Client: The target is a DNA repair protein from Gammaproteobacteria: MESQLTASEVFSNPTTVKQYCQLQISLERDEHFCCLFLNTRHSLISFERLFRGTVDGASVYPRVVVRRCLELNASAVIFTHNHPSGIAEPSRDDATITRRLKDALALIDVRVLDHIVVGTGGTTSMAEQGLL

The starting nanobody, numbered sequentially along its chain, is: QVQLVESGGGLVQPGGSLRLSCAASGFIELVASMGWYRQAPGKQRELVARFILRKPPKYADSVKGRFTISGDNAKNTVYLQMNSLKPEDTAVYYCNALVIYDDPPDDLQLYWGQGTQVTVSS

A model of the two together, with the target as the first chain:
Amino acid sequence: MESQLTASEVFSNPTTVKQYCQLQISLERDEHFCCLFLNTRHSLISFERLFRGTVDGASVYPRVVVRRCLELNASAVIFTHNHPSGIAEPSRDDATITRRLKDALALIDVRVLDHIVVGTGGTTSMAEQGLL
Amino acid sequence: QVQLVESGGGLVQPGGSLRLSCAASGFIELVASMGWYRQAPGKQRELVARFILRKPPKYADSVKGRFTISGDNAKNTVYLQMNSLKPEDTAVYYCNALVIYDDPPDDLQLYWGQGTQVTVSS
Repeated sequence: MESQLTASEVFSNPTTVKQYCQLQISLERDEHFCCLFLNTRHSLISFERLFRGTVDGASVYPRVVVRRCLELNASAVIFTHNHPSGIAEPSRDDATITRRLKDALALIDVRVLDHIVVGTGGTTSMAEQGLL
Repeated sequence: QVQLVESGGGLVQPGGSLRLSCAASGFIELVASMGWYRQAPGKQRELVARFILRKPPKYADSVKGRFTISGDNAKNTVYLQMNSLKPEDTAVYYCNALVIYDDPPDDLQLYWGQGTQVTVSS
């Protein structure tokens, strides 16, 4: 039975967000950088896998995120990516790219609500760690 | 090379009005947003008003009802109409523009102007 949480889900509960992200990408062999695009009520507009490969400044392009936010009329986003190593600890590069994206999106009044790092057996919220 | 040039600043009495302009020149593809910020002596730079493509403008609470941001897409120019000016509006006013380019590698660019002084004093 397919979950109904993906169609009209309101992503205001951190546990729901972590579970959704884990469901989507925890088993991926490569790194995927993904975005949950949200409306003003924090309901999911779209979940999109935007970049593939090592998450850093050379492989994640803020212009792609900004353009999609404008196209979808998103009001907020949640980022997520997996670590194929299985370690859900955010890296220095993860924090750097998250700050760059947050700064760019602020210029179009789109809030970054969280960045969820997905490992083999767990997830880490960068917002809960004060890394946002 | 893209340049933003602010103009229209000056000295005005309390209650007066000024209209600032910010003109962008150079190679510009898609302007995602243009904004006005201000910095008073000893204070941090703060947002005044922001124009965002296909969204309503955003204003700082301190200027709502007194300031109006507008744009002329054909001229790549944004304006800030400032009415009912108060001494606390005294600052250097800066514009910025966030521009999206289609060609790589680093094609999202934020440009800043050099600023224009607004002084509200009797």

Consultant: Every structure and outcome here is a computational prediction, and none comes from an assay.

Client: How does the first design, A32M/N96L, fare?

Consultant: It ranks far worse than its parent, the starting nanobody. The binder's Ala32 in CDR1 only grazes target Leu70 and Ile108, and Asn96 in CDR3 grazes target Leu107. With both replaced, no reliable binding pose emerges. Methionine may be too bulky there, but either replacement could be responsible.

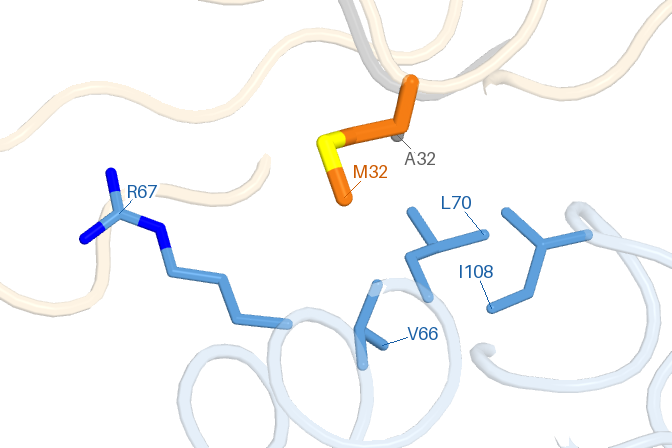
Close-up of A32M near target Val66, Arg67, Leu70 and Ile108, with the old side chain gray, the new one orange and target residues blue. Here and below, any dashes link polar atoms that lie close in one sampled model; the description keeps to bonds found in a majority of the models.

Client: What about L30M/A32L?

Consultant: This also ranks far worse. In the parent, CDR1's Leu30 brushes target Arg67 and Ala32 lies beside target Leu70 and Ile108, whereas this design has no dependable pose. Both designs so far enlarge residue 32, which suggests crowding without isolating it.

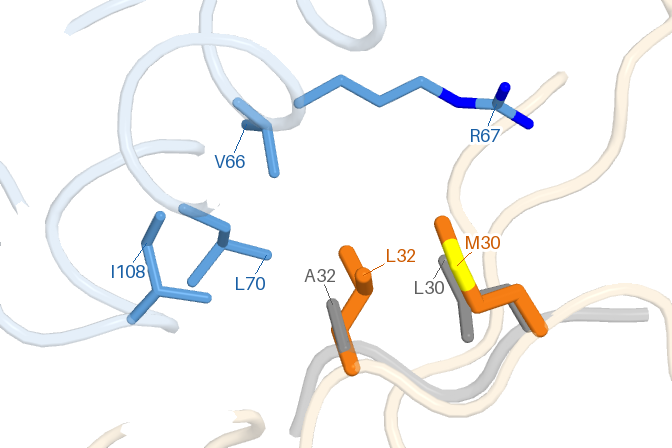
L30M/A32L with target Val66, Arg67, Leu70 and Ile108.

Client: And L53A?

Consultant: It ranks better and becomes the parent. Leu53 in CDR2 makes only slight contact with target Leu70, and alanine has no lasting contact. The contacts don't explain the gain, though the leucine appears dispensable.

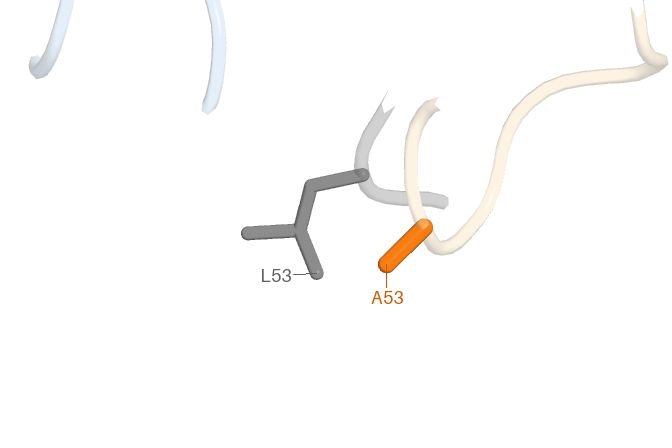
L53A, with no target residue close enough to draw.

Client: What does R50A do?

Consultant: It is predicted to be very harmful. CDR2's Arg50 hydrogen-bonds to the target backbone at Ala106 and Leu107, lies against Leu107 and Asp109, and forms a salt bridge with Asp109. Arginine suits a helix end, where exposed carbonyls can accept hydrogen bonds. Alanine offers neither donors nor charge, and the pose becomes uncertain, so Arg50 looks like an anchor.

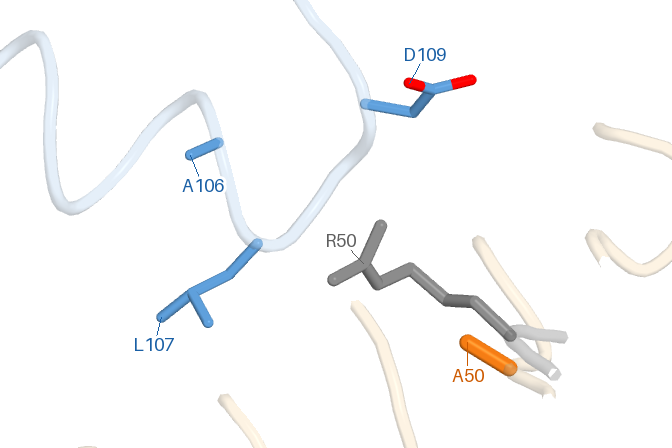
R50A with target Ala106, Leu107 and Asp109.

Client: How about P104T/D107I?

Consultant: That ranks far below the parent. The binder's Pro104 and Asp107, both in CDR3, only skim target Arg63, yet no trustworthy pose remains once they are replaced. Losing a negative charge near arginine or loosening the loop could matter, but such light contacts can't settle it.

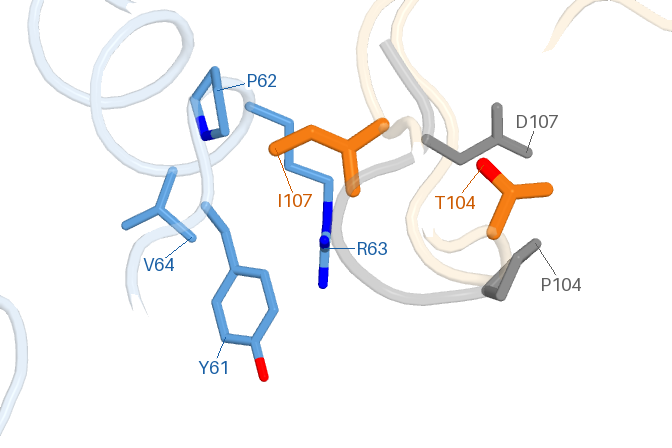
P104T/D107I laid onto the parent's pose, with target Tyr61, Pro62, Arg63 and Val64.

Client: What happens with R50P/L98F?

Consultant: The design ranks far worse, and the binder moves to another site. Arg50's bonds disappear, as does the packing of CDR3's Leu98 on target Leu107. Instead, Pro50 meets target Leu23, while Phe98 rests on Thr16, Gln19, Tyr20 and Leu23. Removing Arg50 is already damaging on its own, so this says little about phenylalanine.

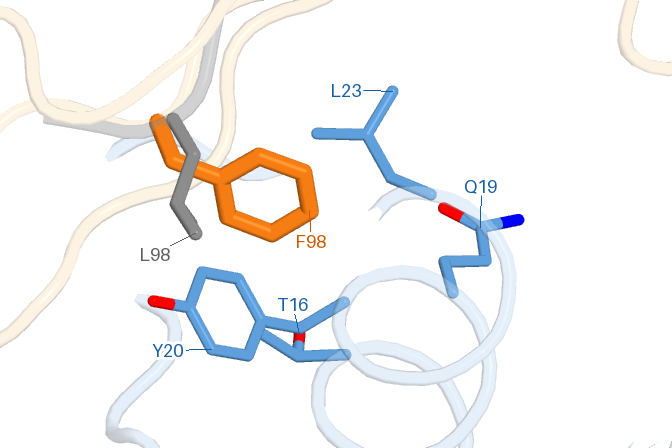
L98F with target Thr16, Gln19, Tyr20 and Leu23, the old binder laid onto the new pose.

Client: And I100V/D102S?

Consultant: It ranks worse. In CDR3, Ile100 sits against target Val66 and Arg67, while the shorter valine contacts Arg63 instead. Asp102 forms a salt bridge with target Arg67, but neutral serine merely brushes Arg63 and Arg67. The binder's Lys55 gains a hydrogen bond to the backbone of target Ile108, apparently too little to offset these changes.

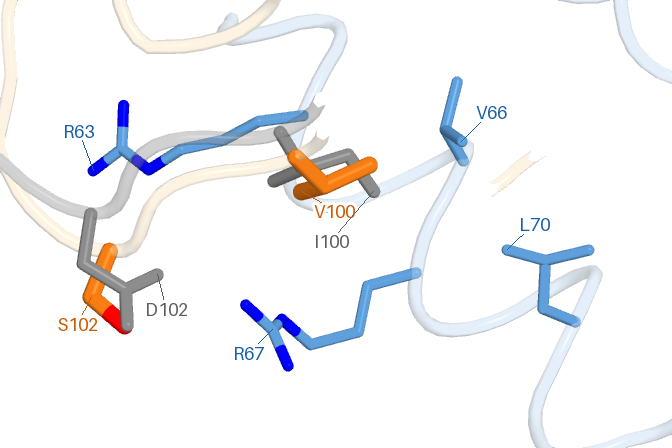
I100V/D102S with target Arg63, Val66, Arg67 and Leu70.

Client: Where does A32V/L110W land?

Consultant: It ranks far worse. The parent's Ala32 lightly touches target Val66, Leu70 and Ile108, and its Leu110 in CDR3 nestles against target Leu107. With two larger side chains, no convincing pose is found. Either might overfill its space.

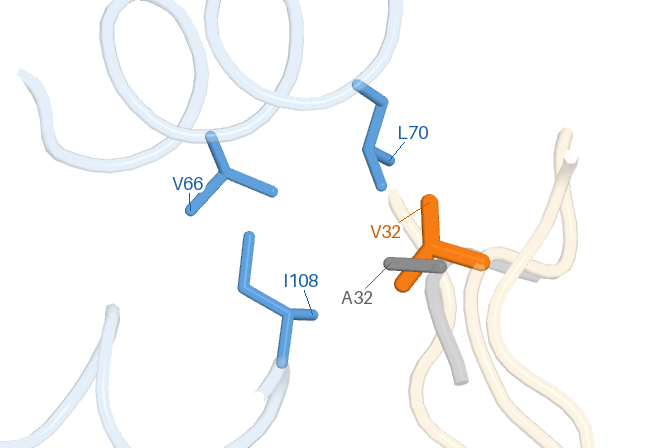
A32V with target Val66, Leu70 and Ile108.

Client: What about L30E/K55R?

Consultant: The pair is predicted to be helpful, and both replacements join Ala53 in the parent. Where Leu30 grazes target Arg67, Glu30 forms a salt bridge. In CDR2, Arg55 retains the lysine's hydrogen bond to the backbone of target Ala74 and turns simple contact with Asn73 into another hydrogen bond. The binder's Ile52 loses contact with target Asp109. Both new side chains plausibly suit their polar partners, but the credit can't be divided.

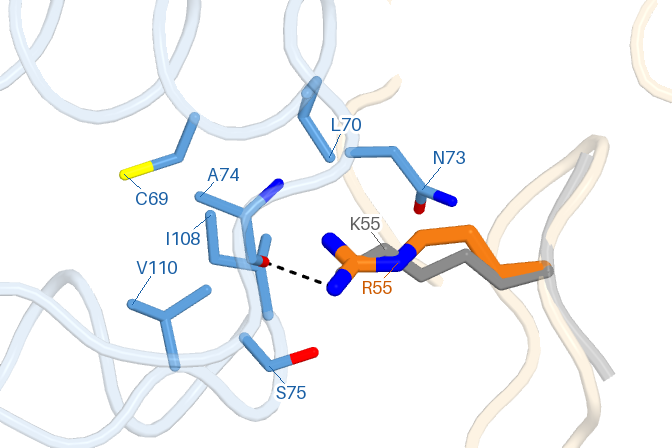
K55R with target Cys69, Leu70, Asn73, Ala74, Ser75, Ile108 and Val110.

Client: How does I52L/L98V do?

Consultant: It ranks far worse, conservative as it looks. CDR2's residue 52 still meets target Ile108, and residue 98 still meets Leu107. The losses are nearby: the binder's Ser33 no longer bonds to the Leu107 backbone, and Arg50 gives up its bond to the Ala106 backbone and its packing on Leu107. The altered shapes may shift the binder enough to strain these bonds.

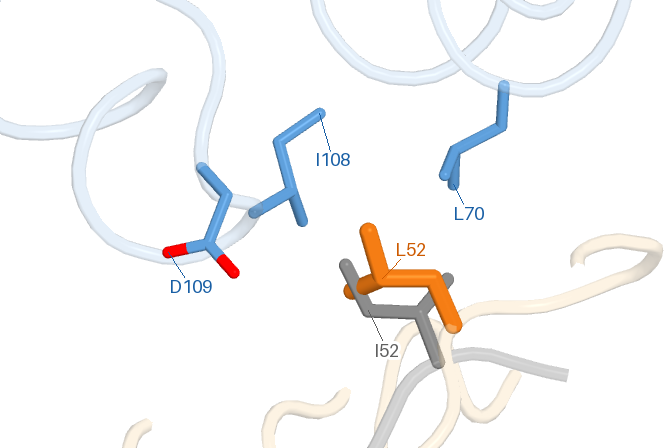
I52L with target Leu70, Ile108 and Asp109.

Client: And R55S/L108V?

Consultant: Together they are predicted to be very harmful. Serine seems too short for Arg55's hydrogen bonds to target Asn73 and Ala74, and only skims Asn73. In CDR3, Val108 keeps the leucine's contacts with target Pro62 and Arg63 but loses Val66. The binder's Arg50 also stops packing on target Asp109, and new contacts from Ile52, Leu98 and Ile100 don't compensate.

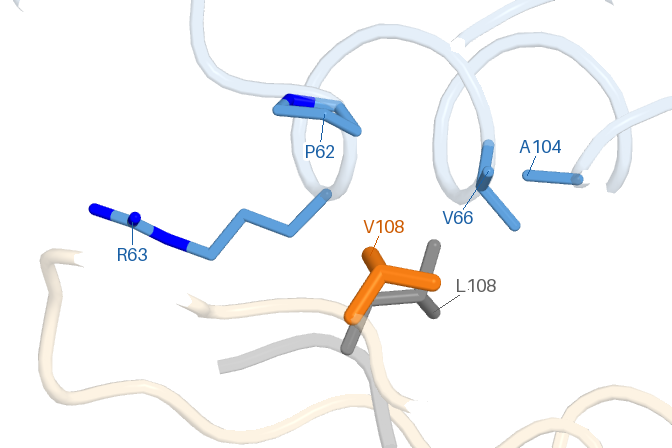
L108V with target Pro62, Arg63, Val66 and Ala104.

Client: What of A32G/L110Y?

Consultant: It ranks far below the parent. Gly32 loses alanine's faint contact with target Val66 while staying near Leu70 and Ile108, and Tyr110 lies on target Leu107 as leucine does. So little change hardly explains the drop. Glycine may loosen CDR1, or tyrosine may fit poorly.

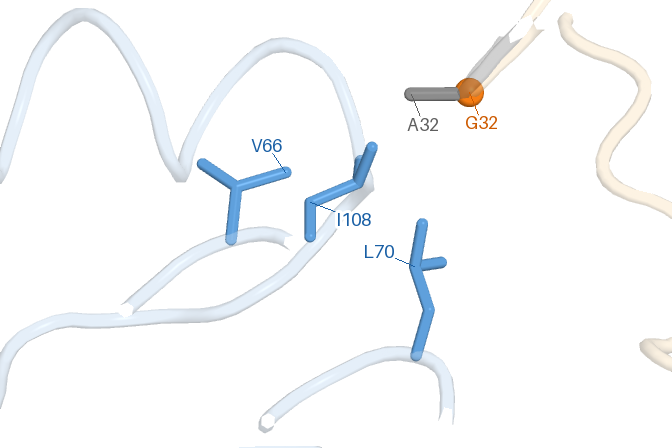
A32G with target Val66, Leu70 and Ile108.

Client: How does L98F/I100L fare?

Consultant: It ranks better, and both replacements carry forward into the parent. Leu98 reaches only target Leu107, whereas Phe98 spans Val66, Ala104, Leu107 and Ile108. Residue 100 trades target Arg63 for Val66 while keeping Arg67, and the binder's Ile52 regains target Asp109. With Arg50 present, the ring seems to fill a hydrophobic patch between helices, although Leu100 may share the credit.

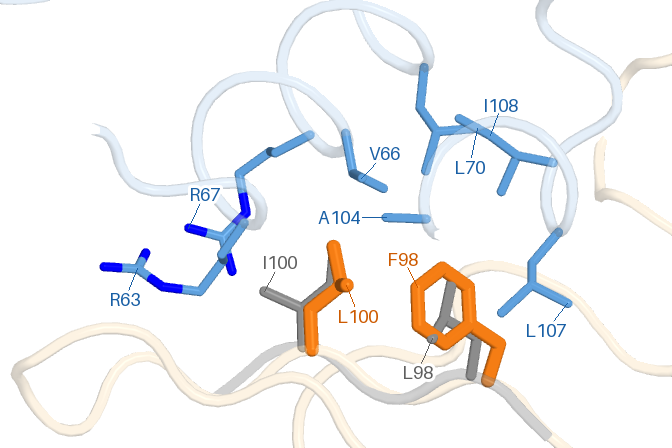
L98F/I100L with target Arg63, Val66, Arg67, Leu70, Ala104, Leu107 and Ile108.

Client: What does P104E do?

Consultant: It is predicted to be harmless but brings no gain, so the parent stays. Pro104 has no persistent target contact, and glutamate just brushes target Arg63 without forming a salt bridge. Proline is apparently not essential here.

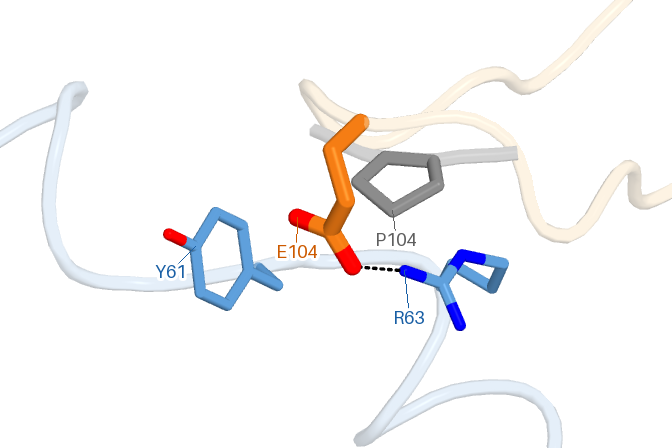
P104E with target Tyr61 and Arg63.

Client: And R55M/L100V?

Consultant: This design ranks worse. The parent's Arg55 hydrogen-bonds to target Asn73 and the backbone of Cys69 and Ala74. Methionine is long but has no side-chain donors, and only grazes Asn73 and Ala74. Val100 shifts from target Val66 to Arg63, keeping Arg67, and Phe98 loses Val66 too. A new salt bridge from the binder's Asp107 to target Arg63 doesn't make up the difference, and either replacement may contribute.

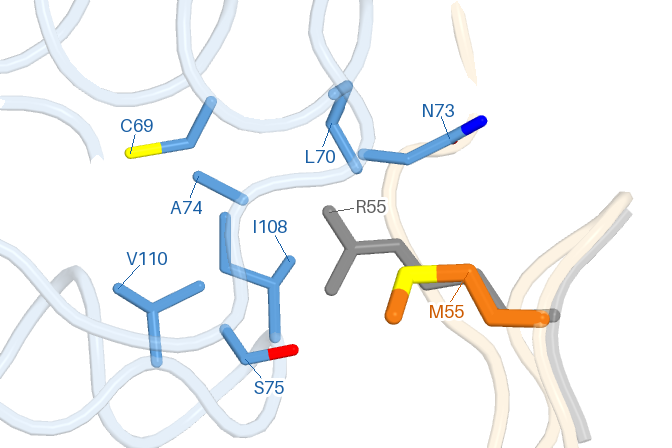
R55M with target Cys69, Leu70, Asn73, Ala74, Ser75, Ile108 and Val110.

Client: What about P104E/L108A?

Consultant: It ranks about the same, and the parent is kept. Residue 104 has no stable contact either way, and Ala108 only skims target Pro62 and Arg63, where leucine packs. The binder's Ile52, Phe98 and Leu100 lose target Asp109, Ile108 and Arg67 respectively. Meanwhile, its Asp107 gains contact with target Tyr61 and a salt bridge to Arg63, which may balance the losses.

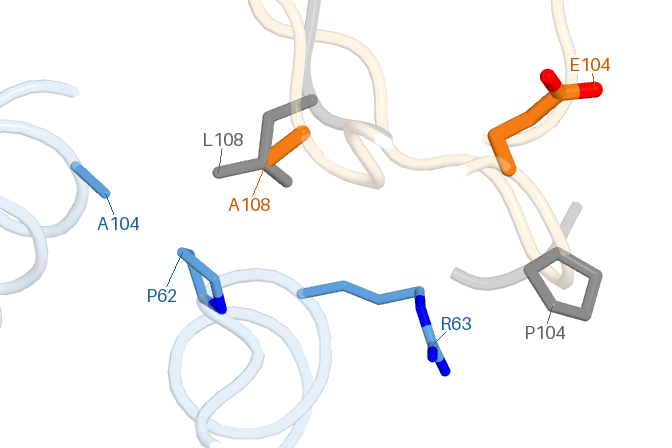
P104E/L108A with target Pro62, Arg63 and Ala104.

Client: And S33E?

Consultant: It is predicted to be very harmful. CDR1's Ser33 hydrogen-bonds to the backbone of target Leu107, and with glutamate no credible pose remains. A larger, negative side chain probably can't substitute for that small hydroxyl donor, especially near target Asp109.

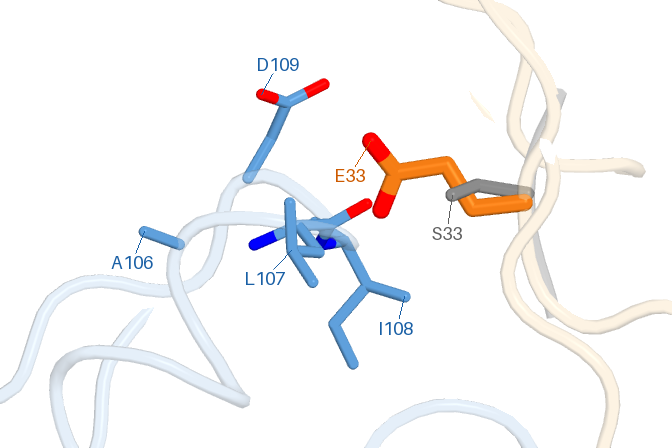
S33E laid onto the parent's pose, with target Ala106, Leu107, Ile108 and Asp109.

Client: Which design is best overall?

Consultant: The one carrying L30E/L53A/K55R/L98F/I100L. It ranks far better than the start, and its interface is predicted with confidence.

Its sequence is: QVQLVESGGGLVQPGGSLRLSCAASGFIEEVASMGWYRQAPGKQRELVARFIARRPPKYADSVKGRFTISGDNAKNTVYLQMNSLKPEDTAVYYCNAFVLYDDPPDDLQLYWGQGTQVTVSS

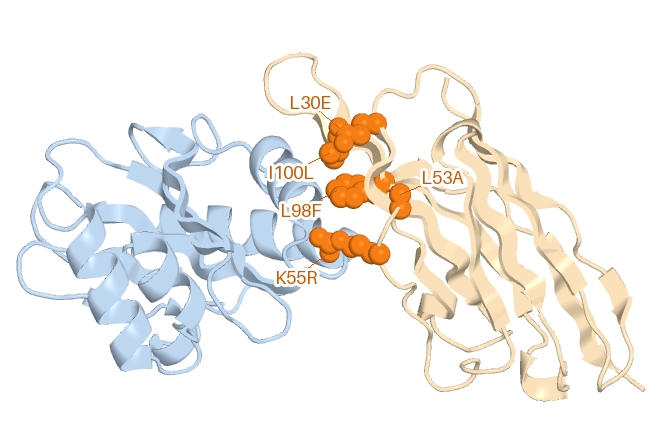
The whole final complex, with the target pale blue, the binder pale orange and side chains that differ from the start as orange spheres.

Client: So what does this target want from a binder?

Consultant: The predictions favor a hydrophobic center with well-placed polar anchors. The clearest anchors are the binder's Ser33 and Arg50, a small donor and a long positive one. Both bond to the backbone of target Leu107, and Arg50 joins Lys58 in pairing with target Asp109. Arg55 supplies further donors to target Cys69, Asn73 and Ala74.

The target's patch of Val66, Ala104, Leu107 and Ile108 suits the binder's aromatic Phe98, flanked by aliphatic Ile52, Leu100 and Leu110. Target Arg63 and Arg67 favor acidic partners, here Glu30 and Asp102. Binder positions 53, 104 and 108 tolerate some replacements.

The predictions argue most directly against removing Arg50 or putting glutamate at 33. They also disfavor designs that replace Ala32, remove the donors at 55, put valine at 98 or 100, or put an aromatic ring at 110, though that evidence comes only from paired replacements.